The target is a response regulator from Alphaproteobacteria.

Target sequence: MRTSLNLAPASSHAERSRPANDDPVRRGGDDSGPATILVVEDEVLIRLAVADYLRTCGYRVLEASTGEEAQAVFGNDEHIEVLLTDIDLGRGMNGFELARWARGQHPNVRIMLTSGVSRMAQTAGELCELPLFKKPYPHEQLAEEIRRRLNAMRHAGPGD

Starting minibinder: QSDNYYYIYVDENGYVIFELPSMGIKISVPDVGPGFKAKSEEERKRAEELYEEAKEFFEEMVKLQ

The predicted pose of the binder on its target:
Amino acid sequence: MRTSLNLAPASSHAERSRPANDDPVRRGGDDSGPATILVVEDEVLIRLAVADYLRTCGYRVLEASTGEEAQAVFGNDEHIEVLLTDIDLGRGMNGFELARWARGQHPNVRIMLTSGVSRMAQTAGELCELPLFKKPYPHEQLAEEIRRRLNAMRHAGPGD
Amino acid sequence: QSDNYYYIYVDENGYVIFELPSMGIKISVPDVGPGFKAKSEEERKRAEELYEEAKEFFEEMVKLQ
């Protein structure tokens, strides 16, 4: 059963071609503003760094630290085109649960789930490689800077 | 309902990508294949869990099409 859902496993599609260019992050014909991404990440340093990267690249960025907060942001009638969420959101709703909800409530939103600082940074970089945008710097530098700040915070300690 | 398939492939950085373009969903998980170089048993186990959870998610999404 699952094998039929993978009729063309990664080897037949992954190496030859990615899906056709699907750039839903720009608004078709709408000149009201830049495309909007909602970034969902419970770690504040990661979230702020990724959001700043995407804003510098040219996106309008909304932020949430929990799945429940993300649902509230969707409820404000924001014109969100991309949901970029970490899978691990701490307690409560995780990224998969948030994605299921968003798919049911907002079927036109592109959904990107990631795990870990390196993959979140890489995904932000990929969003900035679309034809209308320019990467402010390599995503590897974003990932390194995030890790450096997280390490500095741990060594300084909240009680220091 | 037009497409009952999703794509699984490995990107240039060694992440396994699950993608269902008709619904605009993309998930990236660490590679769990033969060349995978997890630094710890915990990291390896987490990667396998993410892969399986992503598979279950996409199988569910295809059924909703």
């Amino acid at each position: 059963m699952r094998t039929s859902l993978n009729l063309a496993p990664a080897s037949s599609h992954a190496e030859r071609s990615r899906p056709a260019n699907d750039d839903p992050v720009r608004r078709g014909g709408d000149d009201s503003g830049p495309a909007t991404i909602l970034v969902v990440e419970d770690e504040v340093l990661i979230r702020l760094a990724v959001a700043d990267y995407l804003r510098t690249c040219g996106y309008r960025v909304l932020e949430a630290s929990t799945g429940e907060e993300a649902q509230a942001v969707f409820g404000n009638d924001e014109h969100i085109e991309v949901l970029l969420t970490d899978i691990d959101l701490g307690r409560g709703m995780n990224g998969f649960e948030l994605a299921r909800w968003a798919r049911g409530q907002h079927p036109n939103v592109r959904i990107m789930l990631t795990s870990g600082v390196s993959r979140m940074a890489q995904t932000a970089g990929e969003l900035c490689e679309l034809p209308l945008f320019k990467k402010p710097y390599p995503h590897e530098q974003l990932a390194e800077e995030i890790r450096r700040r997280l390490n500095a915070m741990r060594h300084a300690g909240p009680g220091d | 309902q037009s497409d009952n398939y999703y794509y699984i492939y490995v990107d240039e950085n060694g992440y396994v990508i699950f993608e269902l373009p008709s619904m605009g969903i993309k998930i990236s998980v660490p590679d769990v294949g033969p060349g995978f170089k997890a630094k710890s048993e915990e990291e390896r186990k987490r990667a396998e869990e993410l892969y399986e959870e992503a598979k279950e998610f996409f199988e569910e999404m295809v059924k909703l099409q």

All structures and binding changes here are computed predictions, not laboratory measurements.

## Variant 1: I27F/A54E/E59K

Binder strand residue I27 rests against target F96 and L113. On the binder helix, A54 also meets target F96, while E59 has no partner. The predicted affinity class is severely compromised. The binder cannot be placed reliably, perhaps because extra bulk and a carboxylate disrupt a hydrophobic patch.

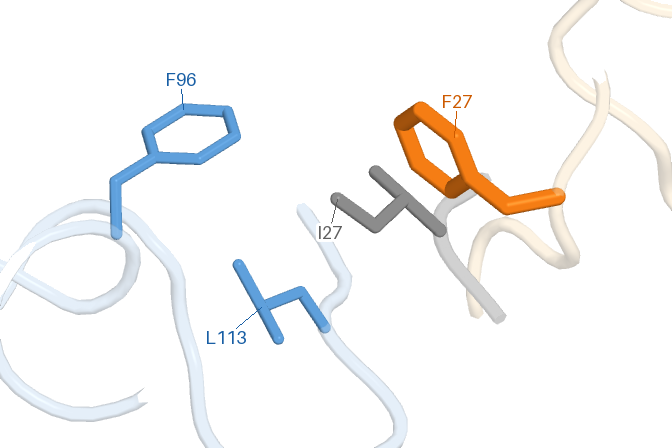
I27F beside target F96 and L113 on the earlier pose, with the old side chain gray, the new one orange and target residues blue. Only one of the repeated predictions is pictured each time, with dashes for its possible hydrogen bonds; a bond that most other predictions lack is treated as absent in the text.

## Variant 2: E12K

E12 sits in a binder loop with no lasting target contact. For this binder, E12K greatly helps predicted binding and gives the new running best. K12 has no partner either, but the pose moves: binder F57 gains target L113, and binder I25 loosens from target I111. The charge reversal may act indirectly.

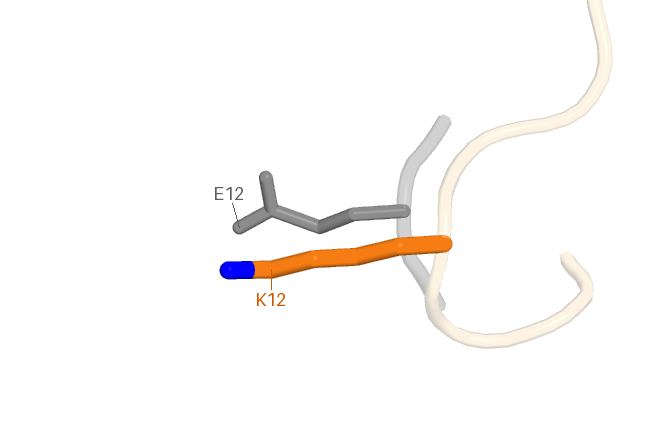
E12K, with no target residue near enough to draw.

## Variant 3: I17V/I25Q/A54D

On the binder strands, I17 grazes target R119 and I25 grazes target R103 and I111. Binder A54 lies against target F96. Compared with the running best, this variant shows a large loss of predicted affinity. No dependable pose emerges. As in variant 1, an acid facing target F96 is a plausible but unisolated cause.

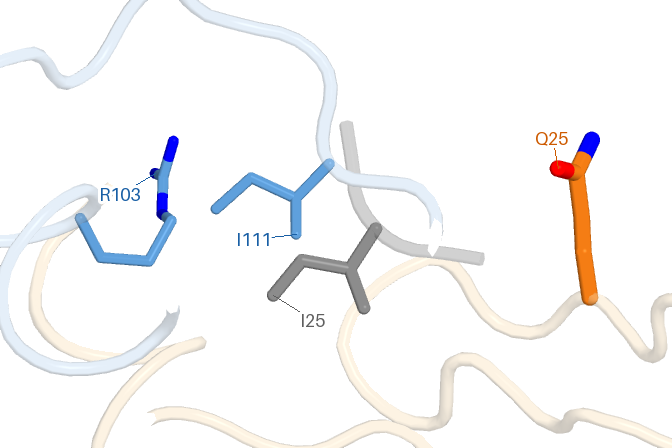
I25Q on the earlier pose, with target R103 and I111.

## Variant 4: Y5D/L50I/E52K

Binder helix residue L50 contacts target I87 and S115, while binder Y5 and E52 lack partners. The change seems to help predicted binding, and all three mutations carry forward. In the shifted pose I50 keeps only target S115, and D5 and K52 remain free, so the contacts do not explain the gain.

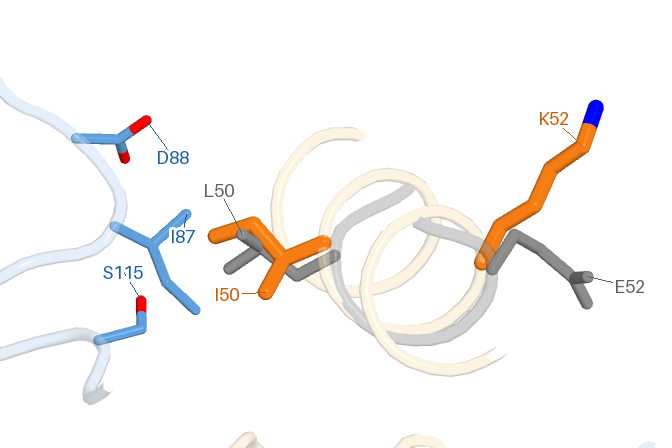
L50I and E52K with target I87, D88 and S115, the old binder overlaid on the new pose.

## Variant 5: D11E/E53R/E60Q/M61V

Binder D11 hydrogen-bonds to target Q122, near target E126. Along the binder helix, E53 meets target F96, E60 forms a salt bridge with target R100, and M61 brushes target R100 and R103. This variant is predicted to underperform the running best by far. E11 gains a salt bridge to target R119, but Q60 only hydrogen-bonds to target R100, and binder M23 loses its backbone bond to target R103. Those losses may outweigh the gain.

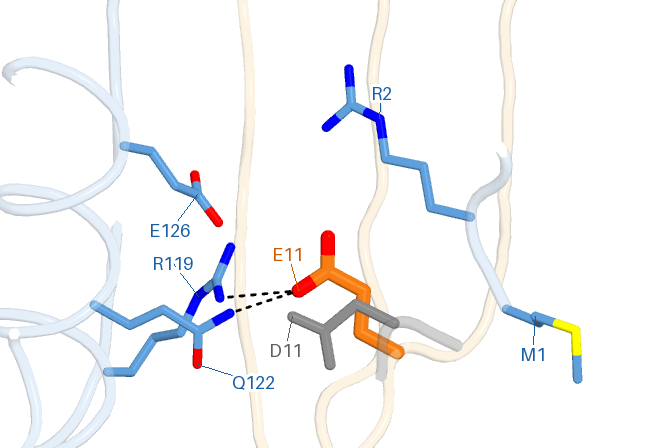
D11E with target R119, Q122 and E126.

## Variant 6: Y15N/V29S/P30A/F57M

On the binder strands, Y15 leans on target R119, V29 skims target I87, and P30 is free. Binder helix residue F57 nestles among target F96, A99, R100 and L113. The predicted affinity class is severely compromised. Placement becomes uncertain, plausibly because both aromatic rings are gone.

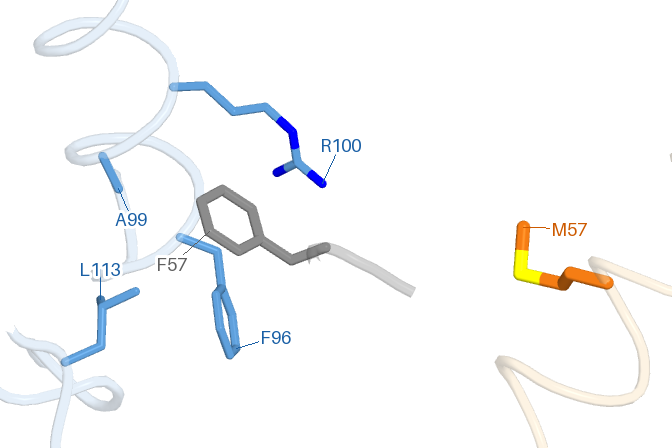
F57M on the earlier pose, with target F96, A99, R100 and L113.

## Variant 7: Y15W/M23Y/F57E

Binder Y15 meets target R119, binder loop residue M23 holds target R103, and F57 fills the pocket beside target F96. For this binder, the mutations greatly hinder predicted binding. No reliable complex results. Burying a charge at position 57 is a likely cost, though the larger rings may contribute.

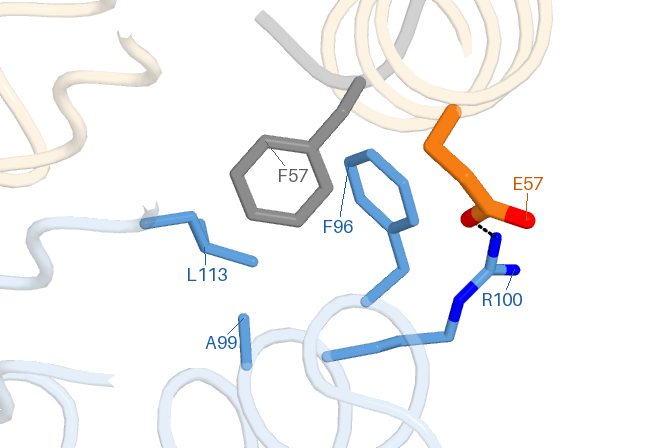
F57E with target F96, A99, R100 and L113.

## Variant 8: F57V

Only binder F57 changes, the ring that spans target F96, A99, R100 and L113. Against the running best, the variant shows a large loss of computed affinity. V57 reaches only target F96, which binder I27 now leaves, and binder M61 settles onto target A99. Valine appears too short for the pocket, so hydrophobicity alone is probably insufficient.

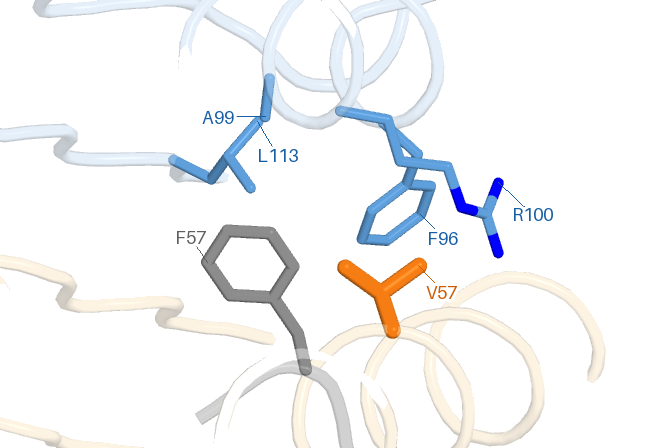
F57V with target F96, A99, R100 and L113.

## Variant 9: Q1S/V16T/D31Y/A38P

V16 lies on a binder strand and the others in loops, all without persistent target contacts. The change seems to help modelled binding, and this becomes the running best. The new residues also stay off the target, but the pose adjusts and binder D11 gains a salt bridge to target R119. That may explain the gain, though no single mutation can be credited.

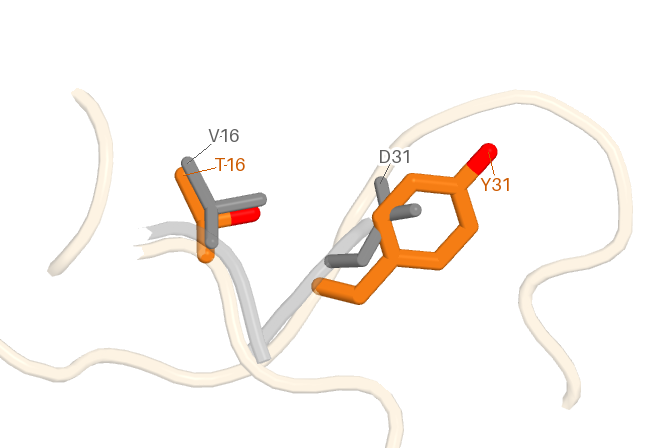
V16T and D31Y, the old binder overlaid on the new pose, with no target residue near enough to draw.

## Variant 10: Y15N/I25K/S28G/R46G

Binder S28 pairs its backbone with target L113 and S115 and, like binder Y15, contacts target R119. I25 grazes target R103 and I111, and helix residue R46 forms a salt bridge with target D88. The variant is predicted to fall far below the running best. Its pose is unresolved. Lost side chains, flexible glycines and a lysine near target R103 could all contribute.

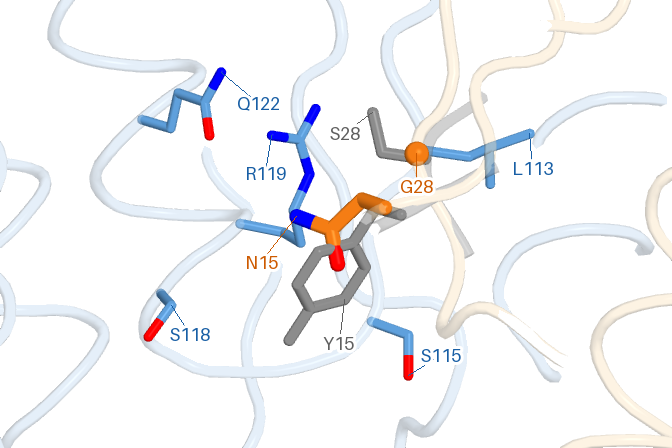
S28G and Y15N on the earlier pose, with target L113, S115, S118, R119 and Q122.

## Variant 11: D5H/R46K/E60K

Binder R46 and E60 pair with target D88 and R100 respectively, while D5 is free. The predicted affinity class is severely compromised. Both salt bridges vanish: K46 makes no lasting contact, and K60 puts positive charge beside target R100. Repulsion and lysine's shorter reach than arginine are likely reasons.

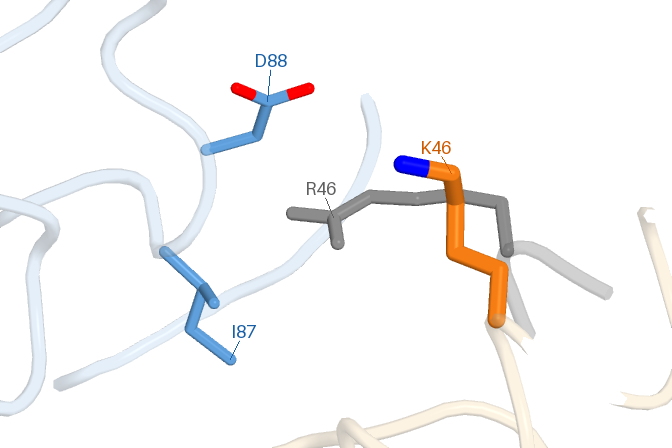
R46K with target I87 and D88.

## Variant 12: Y9F/I25F/I50V

Binder Y9 is free, I25 skims target R103 and I111, and I50 now rests on target I87. For this binder, the mutations strongly hinder predicted binding. F25 sits more firmly on its neighbours and F9 brushes target L7, while V50 only grazes target I87 and S115. Looser packing at position 50 may matter, but the contacts do not clearly explain so large a drop.

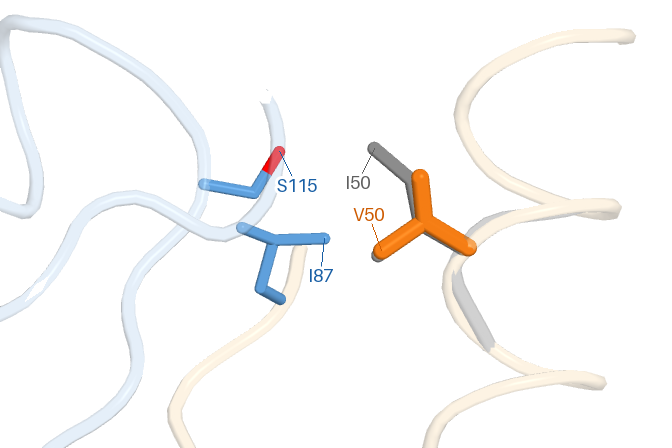
I50V with target I87 and S115, the old binder overlaid on the new pose.

## Variant 13: Y6M/E53M/F57D

Binder loop residue Y6 has no partner, E53 touches target F96, and F57 occupies the adjoining pocket. Relative to the running best, the variant shows a large loss of expected affinity. It finds no trustworthy pose. Short, charged aspartate probably suits that largely nonpolar pocket poorly.

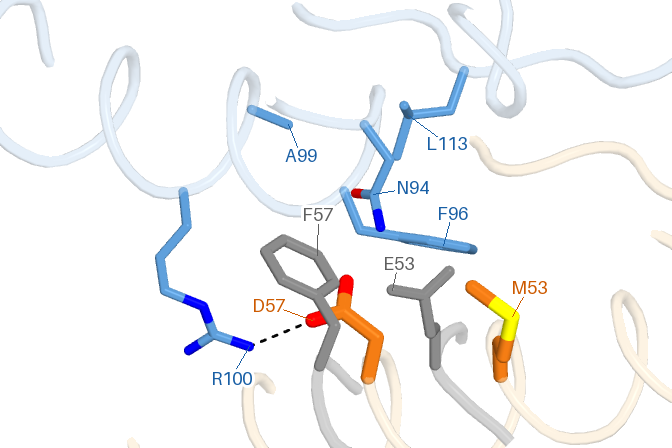
F57D and E53M with target N94, F96, A99, R100 and L113.

## Variant 14: E19K/G24N/S28D

Binder E19 is free. G24 pairs its backbone with target I111, and S28 does so with target L113 and S115 while hydrogen-bonding to target R119. The change seems to do essentially nothing to predicted binding and is not kept. Strand pairing survives, N24 touches target R110, and K19 and D28 form salt bridges with target D22 and R119 respectively. Binder N13 loses target Q122 and binder I50 loses target I87, possibly cancelling those gains.

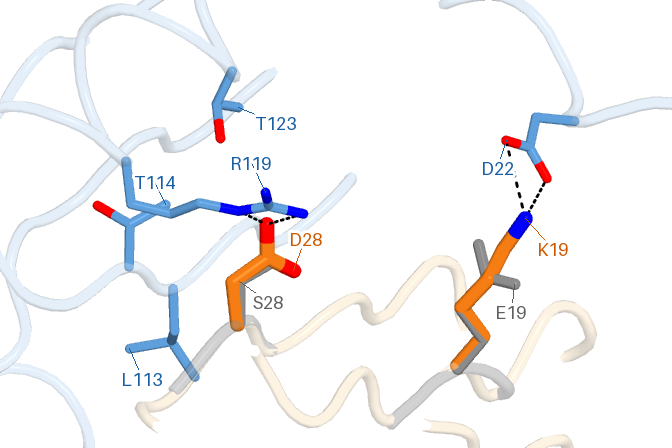
S28D and E19K with target D22, L113 and R119, the old binder overlaid on the new pose.

## Variant 15: D3E/D5Y/I8V/I50L

Of these binder residues, only I50 contacts the target, at I87. The variant is predicted to underperform the running best. L50 keeps that contact, and binder Y15 and I25 gain packing. However, binder S28 loses its backbone bond to target S115 and binder F57 leaves target L113, suggesting a less favourable seating.

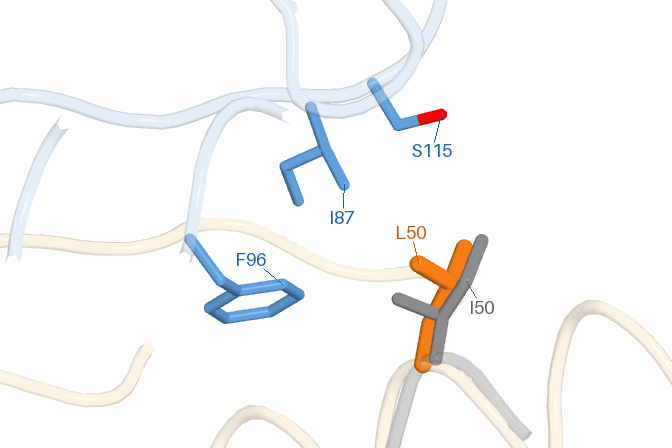
I50L with target I87, F96 and S115, the old binder overlaid on the new pose.

## Variant 16: Y9I/M23W/E60W

Binder Y9 is free, M23 lies against target R103 and bonds to it through the backbone, and E60 pairs with target R100. The predicted affinity class is severely compromised. The tryptophans rest on those arginines without the polar bonds. Despite extra packing by binder I25 and K26, links to target R119, Q122 and I87 are also lost. Bulk seems a poor substitute for polar pairing.

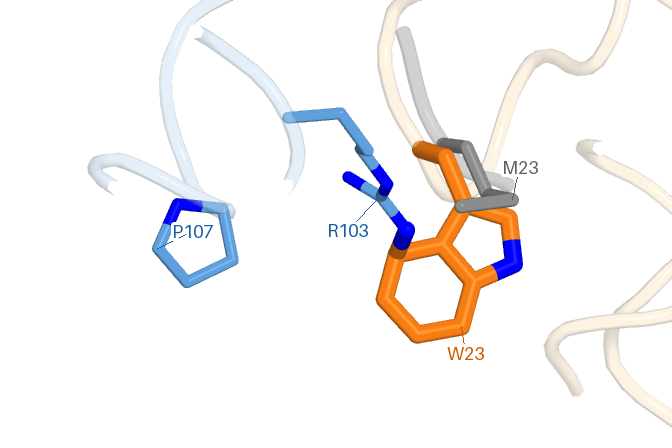
M23W with target R103 and P107.

## Variant 17: V10A/K26Q/E60I

Binder V10 is free, and E60 pairs with target R100. Binder K26 makes backbone bonds to target I111 and L113 and a salt bridge to target E126, close to target R119. For this binder, the mutations hinder predicted binding. Q26 keeps the backbone bonds and hydrogen-bonds to target R119, but the salt bridges from binder positions 11, 26 and 60 disappear, which probably costs more.

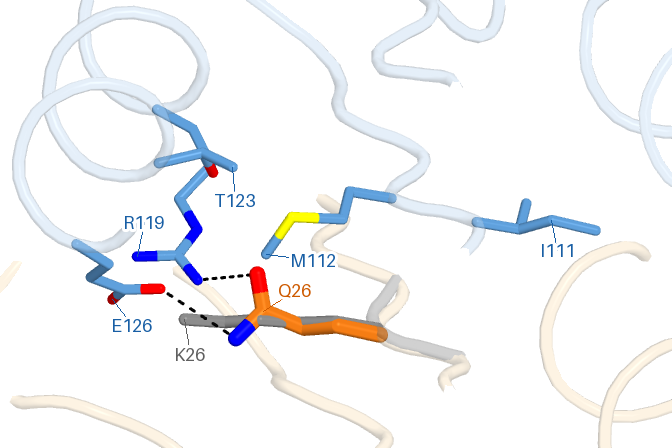
K26Q with target I111, R119 and E126, the old binder overlaid on the new pose.

## Variant 18: I8Q/K12E/I25E/F57W

Binder I8 and K12 lack partners, I25 brushes target R103 and I111, and F57 fills the pocket by target F96. Compared with the running best, the variant shows a large loss of predicted affinity. It cannot be positioned reliably. Tryptophan may overfill the pocket, but the variant also undoes the favourable E12K and makes two strand residues polar.

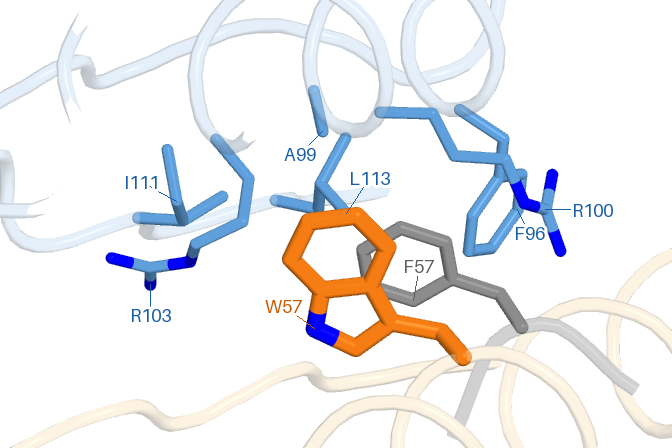
F57W with target F96, A99, R100 and L113.

## What this target wants

The best design is variant 9, carrying Q1S/Y5D/E12K/V16T/D31Y/A38P/L50I/E52K. It has a confidently modelled interface and is predicted to bind far better than the start.

Final sequence: SSDNDYYIYVDKNGYTIFELPSMGIKISVPYVGPGFKPKSEEERKRAEEIYKEAKEFFEEMVKLQ

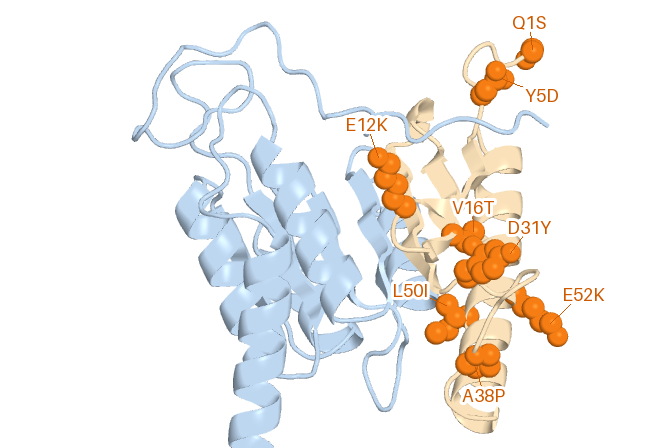
The final complex, with the target pale blue, the binder pale orange and side chains that differ from the start as orange spheres.

The predictions favor a binder strand whose positions 24, 26 and 28 pair with the backbone of target I111, L113 and S115. Beside it, the binder helix presents phenylalanine at 57 to target F96, A99, R100 and L113, a small alanine at 54 to target F96, and isoleucine at 50 to target I87. Of these, only F57 is tested alone.

Around this core they favor complementary charges: binder D11, K26, R46 and E60 opposite target R119, E126, D88 and R100 respectively. Binder N13, Y15 and M23 add contacts to target Q122, R119 and R103. Positions off the interface matter too, with lysine preferred over glutamate at binder position 12.

The predictions argue against shrinking binder F57 and, less certainly because the mutations come in groups, against other replacements there, acids at 54, polar residues at 25, and giving up the salt bridges at 46 and 60.